# Antibody recognition of a Lactobacillus PTS EIIA type-4 domain-containing protein

Target: MSQFIIATHSYLADGYKNSINFFNSTITNVHFINAYVDEQKNFAEELKSLLDKFKSEQVIILTDMPGGSVNKEALNLIKDYDCKVVSGINLSLVLELVMNTDNKISDETIKTAVDQARNQIVFINDLLKGDDLDD

Starting antibody Fv, numbered sequentially along each chain: VH: EVQLVESGGGLVQPGGSLRLSCAASGFPIYAYYIHWVRQSPGKGLEWVARIRIIEGTIRYADSVKGRFTISADTSKNTAYLQMNSLRAEDTAIYYCSRGSFLLIFYLVYWGQGTLVTVSS VL: DIQMTQSPILLSASVGDRVTITCRASQDVYDLLAWYQQRTNGSPRLLIYSANRLQSGVPSRFSGSRSGTDFTLTISSLQPEDEADYYCQQVFSLPWTFGAGTKVEIK

This is the structural model for those sequences.
């Protein structure tokens, strides 16, 4: 089963934890890092510890911001680990990925989900002249 | 791995009742929109109803409102369509279908369908 | 209700031909349109979502386009396995509605 690490600036990862548990309280393959909230914790060390723990499994790292420091630390580590990084996540993308129970998620599947996730960012006011998408 | 299997179709007289089942595997139905869609030679494809248990939301097509009830049993991971006061025009193959979190209202996965024939 | 007017009803073409199917919405549905394929004795299969986006596992010879309320499904080089019925569907407003279908036959 693929392992997911959600890593964000501040407590956003805890927000994802709560939302994921709301949709499926039995998920065990998702791990959370709230970066830079505890000056006694080092983000790179926390991430490395999880990567070492799951060395024999596929790991997919989900980060909040492309080009941010969280994402840069993840990129520095992937040279030493066989893992994937997806950045700029939204809730629908996270749910689609973490609900996938396959032992290995292909690059094509990840790329397709990322493309679909971009369509989740919608200026709803453009749609108000007709019915809403969900009555 | 996602699978939807419809059952419960058959021959029934006008005014009768029938309950269709949609057994889901590979995902928890609690979290997803589950749809019923029917197909007949005269009317083609017609959306019938949808449910999302986590939100507590249900919608029906006007043609079945008051006669059909969509429901689900999370413990059995199964959705149902209770069809009452059946009419000849309800004769169709009934499919269940599921969206995804990224394609929320699109009919991404389909079952094989179950035939309902309403005839004297 | 939003009517989806699909044409042609029947299309007969040879392997290798470029095939175009059109679907017109009775009002604006934005890009919230899907195309489905249904082979004989099969269930519908999602081909195109959001008017022009290709579903995973669908061959690249399929494409979709939109001009206002007019939508087009194109098969750039018809293959024998493309013989099927094709349906458009809007997902903008309830009730979701389908076109009447286009049967594509190989000559």
């Amino acid at each position: 089963m693929s392992q997911f690490i959600i890593a964000t600036h501040s407590y956003l990862a805890d927000g994802y934890k709560n939302s994921i548990n709301f949709f499926n309280s039995t998920i065990t393959n998702v791990h959370f890092i709230n970066a830079y909230v505890d000056e006694q914790k080092n983000f790179a060390e926390e991430l490395k510890s999880l990567l070492d723990k799951f060395k024999s499994e596929q790991v997919i790292i989900l980060t909040d911001m492309p080009g941010g420091s969280v994402n840069k630390e993840a990129l520095n580590l992937i040279k030493d680990y066989d893992c994937k990084v997806v950045s700029g996540i939204n809730l629908s993308l996270v749910l689609e990925l973490v609900m996938n129970t396959d032992n290995k998620i292909s690059d094509e599947t990840i790329k397709t989900a990322v493309d679909q996730a971009r369509n989740q960012i919608v200026f709803i006011n453009d749609l108000l002249k007709g019915d809403d998408l969900d009555d | 791995e996602v699978q939807l299997v419809e059952s419960g179709g058959g021959l029934v007289q006008p005014g009768g009742s029938l309950r269709l089942s949609c057994a889901a595997s590979g995902f928890p139905i609690y979290a997803y929109y589950i749809h019923w869609v029917r197909q007949s030679p005269g009317k083609g494809l017609e959306w019938v109803a949808r449910i999302r248990i986590i939100e507590g939301t249900i919608r029906y097509a006007d043609s079945v409102k008051g006669r059909f009830t969509i429901s689900a049993d999370t413990s059995k991971n199964t959705a149902y369509l209770q069809m009452n006061s059946l009419r000849a025009e309800d004769t169709a193959i009934y499919y269940c279908s599921r969206g995804s979190f990224l394609l929320i209202f699109y009919l991404v996965y389909w079952g094989q369908g179950t035939l309902v024939t309403v005839s004297s | 209700d939003i009517q989806m007017t699909q044409s042609p009803i029947l299309l007969s073409a040879s392997v290798g031909d470029r095939v175009t199917i059109t679907c017109r919405a009775s009002q604006d549905v934005y890009d919230l349109l899907a195309w489905y394929q249904q082979r004989t004795n099969g269930s519908p299969r999602l081909l195109i979502y959001s008017a022009n986006r290709l579903q995973s596992g669908v061959p690249s010879r399929f494409s979709g386009s939109r001009s206002g309320t007019d939508f087009t499904l194109t098969i750039s080089s018809l293959q024998p396995e493309d013989e099927a019925d094709y349906y458009c569907q809007q997902v903008f407003s309830l009730p979701w509605t389908f076109g009447a279908g286009t049967k594509v036959e190989i000559k």

All structures and outcomes here are computational predictions about the binding interface, not measurements.

## Heavy-chain Phe30 and Phe59

The first candidate has phenylalanine in place of both heavy-chain Tyr30, which grazes target Phe22 and Phe23, and Arg59, which lacks a steady partner. It is predicted to reduce affinity and is set aside. No reliable pose emerges to explain why.

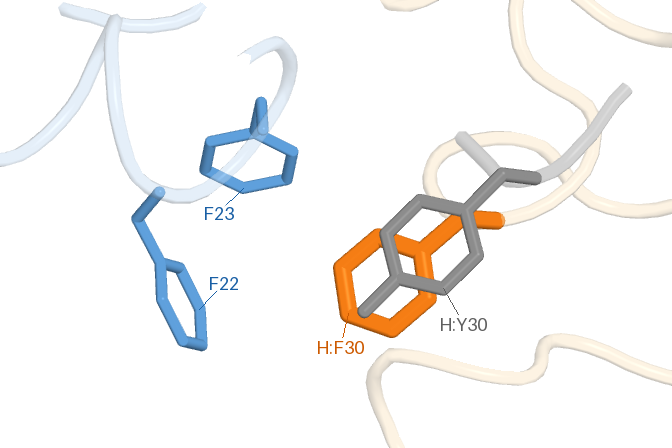
Phenylalanine (orange) replaces heavy-chain Tyr30 (gray) near target Phe22 and Phe23 (blue). Here and below, any dashes link polar atoms that lie close in one sampled model; a bond that most other predictions lack is treated as absent in the text.

## Heavy-chain Met31, light-chain Asp49 and Leu91

Methionine replaces heavy-chain Ala31, which brushes target Phe23 and Met99. Aspartate replaces light-chain Tyr49, which packs against and hydrogen-bonds to target Gln116, and leucine replaces light-chain Val91, marginally touching target Leu133.

Should the binder carry these, its predicted affinity falls sharply. The pose is uncertain, but aspartate could bring unwelcome charge near target Asp115.

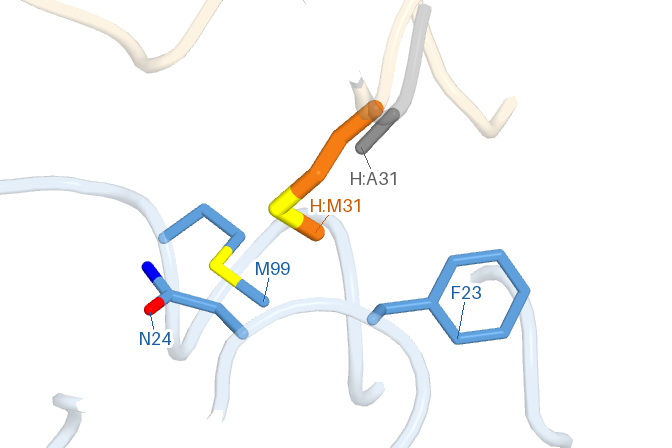
Methionine replaces heavy-chain Ala31 near target Phe23 and Met99.

## Heavy-chain Val54, light-chain Lys30

Valine replaces heavy-chain Ile54, which rests on target Phe22 and Phe23. Lysine replaces light-chain Tyr30, which contacts target Asp126 and Leu127 and hydrogen-bonds to the Asp126 backbone.

Modelling suggests a more potent binder, and this becomes the working design. Valine keeps the aromatic contacts, lysine retains only Leu127, and heavy-chain Arg59 gains a salt bridge to target Asp134. Added positive charge may suit this acidic region.

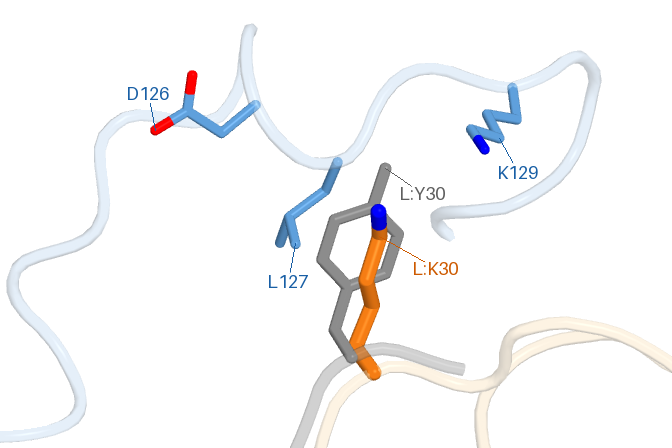
Lysine replaces light-chain Tyr30 near target Asp126 and Leu127.

## Heavy-chain Ala28 and His102, light-chain Phe49

Alanine replaces heavy-chain Pro28, which skims target Asn24. Histidine replaces heavy-chain Leu102, which nestles among target Ser92, Glu96, Ala113, Gln116 and Ala117. Phenylalanine replaces light-chain Tyr49, the partner of target Gln116.

The predicted call is much weaker binding. No dependable pose results, though histidine may fit leucine's pocket poorly and phenylalanine lacks tyrosine's hydrogen-bonding hydroxyl.

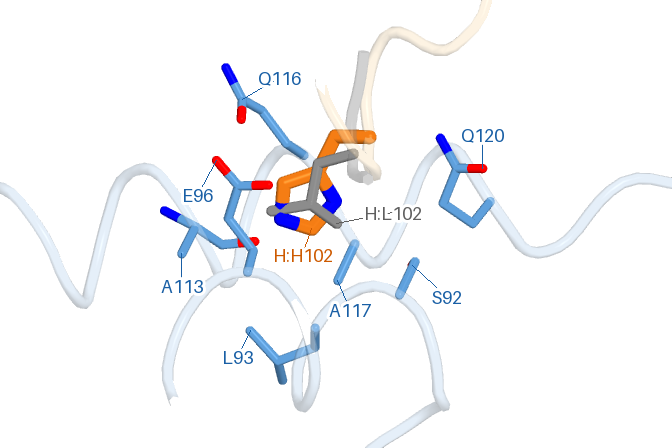
Histidine replaces heavy-chain Leu102 among target Ser92, Ala113 and Ala117.

## Heavy-chain Val101 and Lys105

Valine replaces heavy-chain Phe101, whose CDR-H3 position contacts target Phe23, Ser92, Leu95, Glu96 and Met99. Lysine replaces heavy-chain Phe105, currently without stable target contact.

The target is expected to find this a far looser partner. The complex cannot be placed confidently; valine is plausibly too small to cover the ring's largely hydrophobic site.

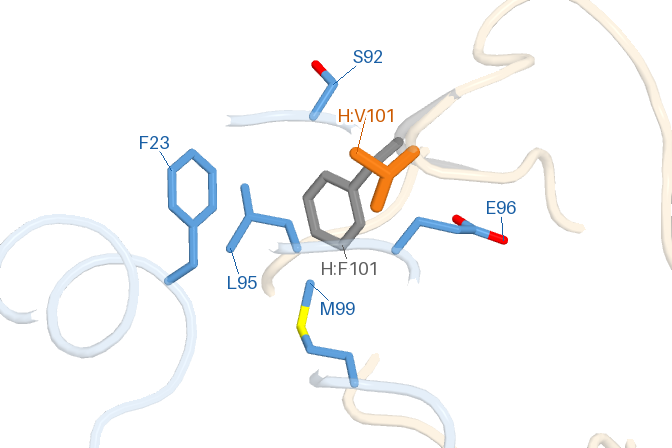
Valine replaces heavy-chain Phe101 near target Phe23, Leu95 and Met99.

## Heavy-chain Thr33 and Arg102, light-chain Leu92

Threonine replaces heavy-chain Tyr33, which lies against target Asp135 and hydrogen-bonds to its backbone. Arginine replaces the pocket-filling heavy-chain Leu102, and leucine replaces light-chain Phe92, which grazes target Leu127, Asp131 and Asp132.

In the model, these strongly disfavor complex formation. The pose is unresolved, but leucine's pocket probably cannot accommodate a long, charged side chain.

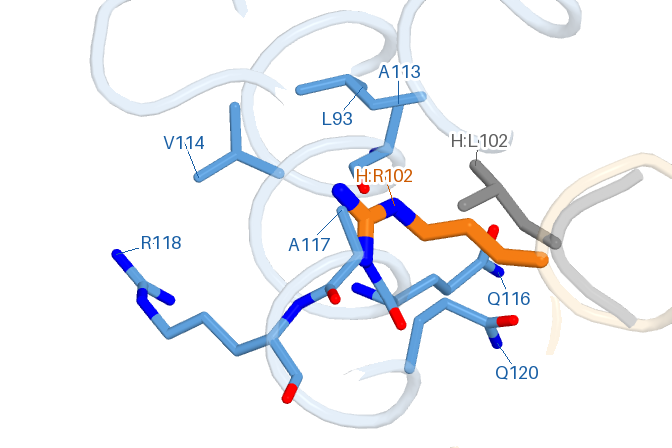
Arginine replaces heavy-chain Leu102 near target Ala113 and Gln116, overlaid on the earlier pose.

## Heavy-chain Ile102, light-chain Gln49 and Tyr53

This candidate puts isoleucine in place of heavy-chain Leu102 in the pocket, glutamine in place of light-chain Tyr49 beside target Gln116, and tyrosine in place of light-chain Arg53, which salt-bridges target Asp115.

It is predicted to reduce affinity greatly, leaving no trustworthy pose. Tyrosine cannot form the salt bridge, and isoleucine's different branching may fit poorly.

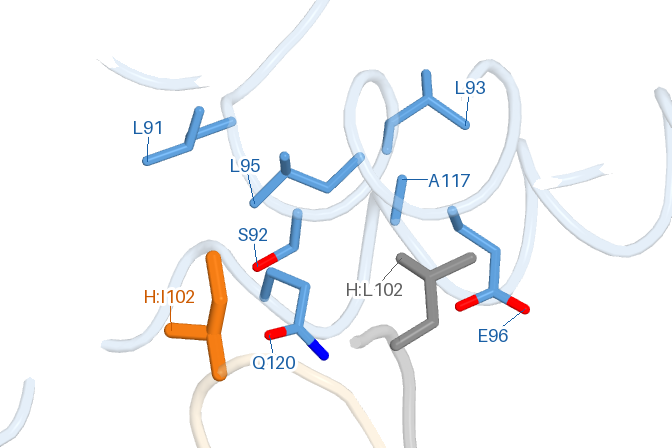
Isoleucine replaces heavy-chain Leu102 near target Ser92 and Leu93, overlaid on the earlier pose.

## Heavy-chain Lys28 and Thr33, light-chain Tyr92

Lysine replaces heavy-chain Pro28 near target Asn24, threonine replaces heavy-chain Tyr33 on target Asp135, and tyrosine replaces light-chain Phe92, loosely touching target Leu127.

With these, computed affinity falls. Lys28 hydrogen-bonds to target Thr26 and Tyr92 to the target Lys129 backbone, while heavy-chain Arg59 shifts from target Asp134 to Asp135. Thr33 loses steady contact, perhaps outweighing the new bonds.

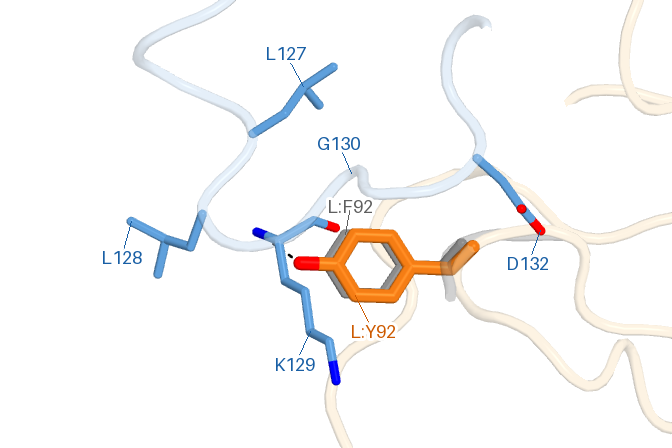
Tyrosine replaces light-chain Phe92 near target Leu127 and Lys129.

## Heavy-chain Phe32 and Thr52

Phenylalanine replaces heavy-chain Tyr32, and threonine replaces heavy-chain Arg52; the originals only brush target Met99 and Phe23, respectively.

The pair may render the binder far less potent, by prediction. Phe32 settles against Met99, Thr52 has no steady partner, and heavy-chain Arg59 gains a salt bridge to target Asp135. These contacts do not explain the loss.

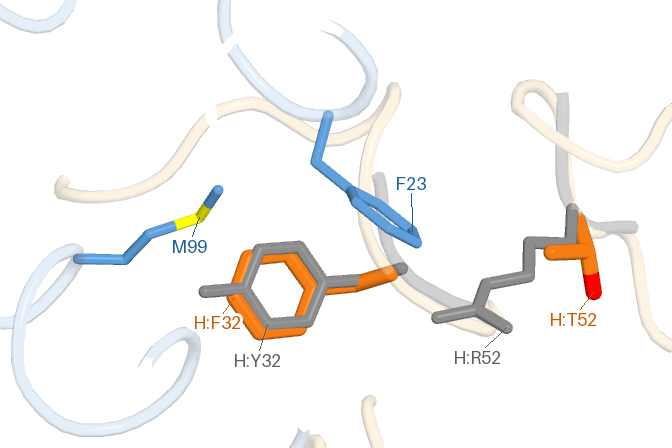
Phenylalanine and threonine replace heavy-chain Tyr32 and Arg52 near target Met99 and Phe23.

## Heavy-chain Asn100 and Ser102

Asparagine replaces heavy-chain Ser100, which skims target Glu96. Serine replaces heavy-chain Leu102, which fills its pocket and hydrogen-bonds through its backbone to target Gln120.

The forecast is reduced binding. Asn100 packs against Glu96, and Ser102 keeps the backbone bond but touches only target Gln116 and Gln120. Heavy-chain Phe101 loses target Ser92, and Arg59 its Asp134 bridge. An underfilled pocket is the likely cause.

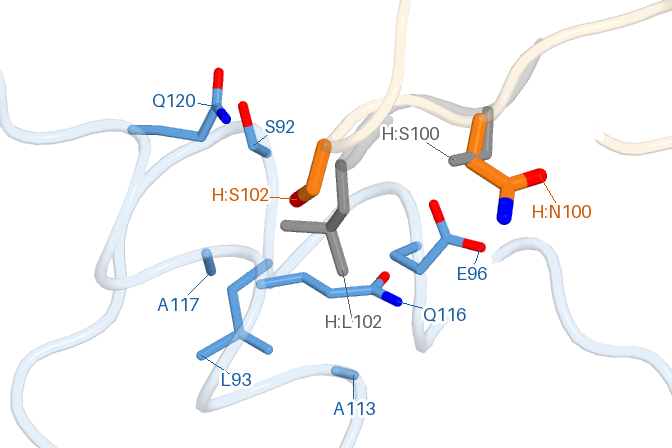
Asparagine and serine replace heavy-chain Ser100 and Leu102 near target Glu96, Gln116 and Gln120.

## Heavy-chain Pro54, light-chain Arg30 and Leu96

Proline replaces heavy-chain Val54 on target Phe22 and Phe23. Arginine replaces light-chain Lys30 on target Leu127, and leucine replaces light-chain Trp96, which has no consistent target contact.

The target is predicted to find this a much looser partner. With no secure pose the cause is unclear, although Trp96 may support the pairing of the antibody chains.

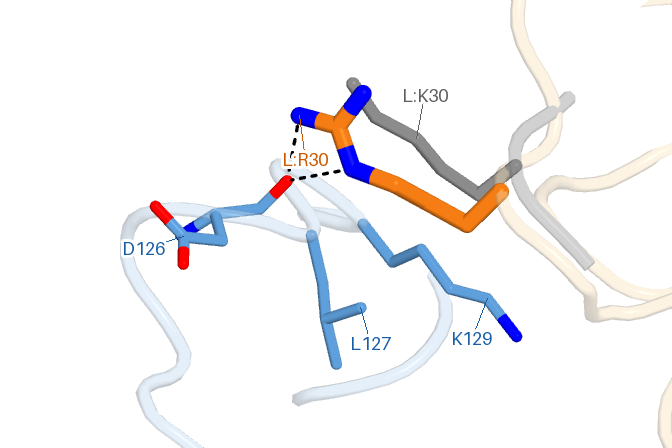
Arginine replaces light-chain Lys30 near target Asp126 and Leu127.

## Heavy-chain Arg30 and Lys50, light-chain Lys94

Arginine replaces heavy-chain Tyr30, at the edge of target Phe22 and Phe23. Lysine replaces both heavy-chain Arg50, which salt-bridges target Asp134 and Asp135, and light-chain Leu94, which contacts Asp134.

These are computed to favor complex formation and join the working design. Arg30 hydrogen-bonds to the Phe22 backbone, Lys50 keeps the Asp134 bridge, and the Lys94 backbone bonds to target Asp131. Heavy-chain Pro28 now packs against target Asn24. New hydrogen bonds and greater positive charge may both help.

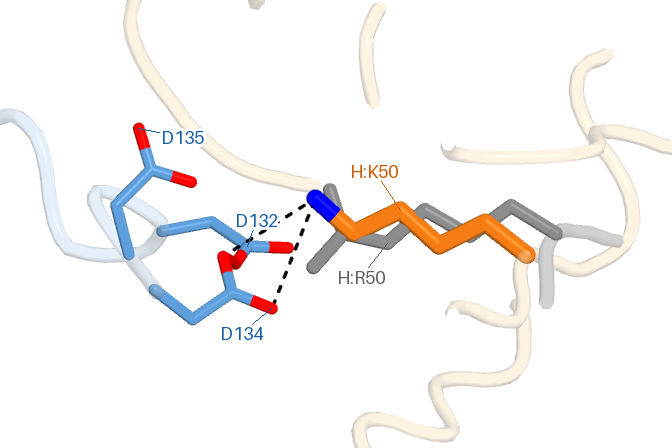
Lysine replaces heavy-chain Arg50 near target Asp134 and Asp135.

## Heavy-chain Thr100, light-chain Tyr32 and Leu92

Threonine replaces heavy-chain Ser100, marginally touching target Glu96. Tyrosine replaces light-chain Leu32, which lacks a steady partner, and leucine replaces light-chain Phe92, now against target Lys129 and Gly130.

This candidate is predicted to enhance affinity and becomes the working design. Tyr32 reaches target Leu127, while Thr100 and Leu92 make only glancing contacts. Heavy-chain Arg30 adds a bond to the target Phe23 backbone, and Phe101 gains packing against Glu96. Better coverage of hydrophobic Leu127 plausibly contributes.

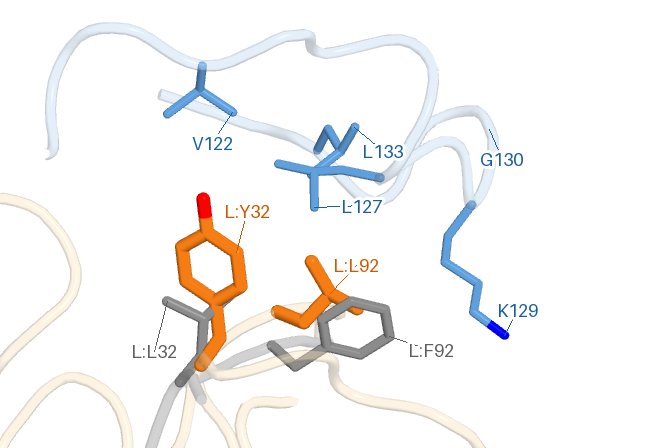
Tyrosine and leucine replace light-chain Leu32 and Phe92 near target Leu127 and Lys129.

## Heavy-chain Ser33, Tyr52 and Pro54

In the heavy chain, serine replaces Tyr33 on target Asp135, tyrosine replaces Arg52 near target Phe23, and proline replaces Val54 on target Phe22 and Phe23.

Should the binder carry these, its expected affinity drops, so the working design stands. Pro54 keeps its contacts, and Tyr52 and Lys50 engage Asp135. However, Ser33 scarcely reaches Asp135 and Arg30 loses its Phe23 backbone bond, losses that may dominate.

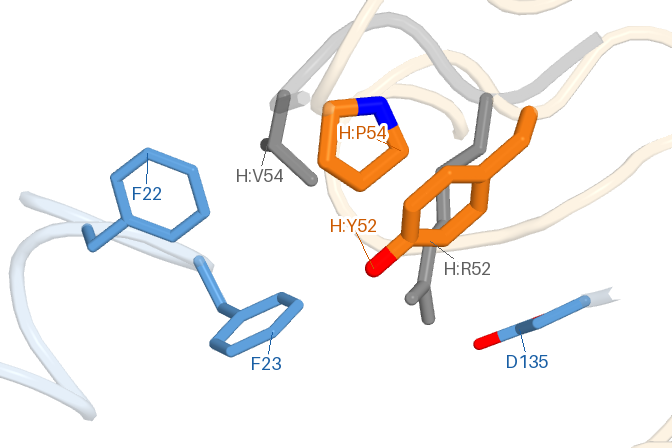
Tyrosine and proline replace heavy-chain Arg52 and Val54 near target Phe22, Phe23 and Asp135.

## What the target asks of a binder

The best design carries heavy-chain Arg30, Lys50, Val54 and Thr100 with light-chain Lys30, Tyr32, Leu92 and Lys94. It is predicted, with a confident interface, to bind far better than the starting antibody.

Its sequence: VH: EVQLVESGGGLVQPGGSLRLSCAASGFPIRAYYIHWVRQSPGKGLEWVAKIRIVEGTIRYADSVKGRFTISADTSKNTAYLQMNSLRAEDTAIYYCSRGTFLLIFYLVYWGQGTLVTVSS VL: DIQMTQSPILLSASVGDRVTITCRASQDVKDYLAWYQQRTNGSPRLLIYSANRLQSGVPSRFSGSRSGTDFTLTISSLQPEDEADYYCQQVLSKPWTFGAGTKVEIK

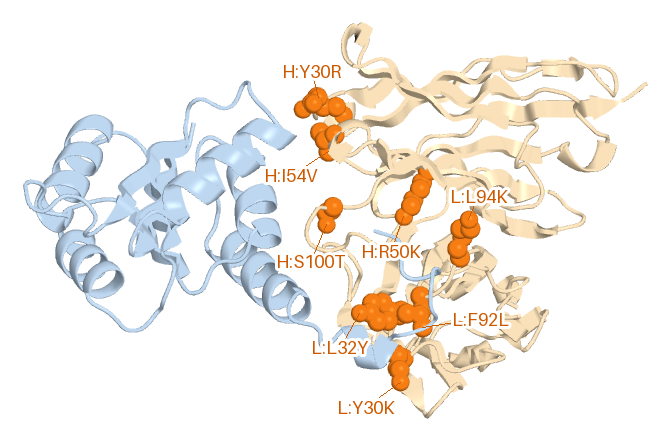
The final complex, with the target pale blue, the binder pale orange and substituted side chains as orange spheres.

Substitutions came in groups, so individual roles remain inferences. The predictions favor a hydrophobic heavy-chain anchor: aromatic Phe101 against target Phe23, Leu95 and Met99, and Leu102 in the neighboring pocket. Heavy-chain Val54 covers the target's Phe22 and Phe23 rings, while Arg30 hydrogen-bonds to their backbone.

Around this core, they favor tyrosines at heavy-chain 33 and light-chain 32 and 49, meeting target Asp135, Leu127 and Gln116 respectively, and positive charge at heavy-chain 59 and light-chain 53, facing target Asp134 and Asp115. They argue against shrinking heavy-chain Phe101 or Tyr33 and against replacing heavy-chain Leu102, heavy-chain Arg52 or light-chain Tyr49, even with a close chemical relative where one was tried.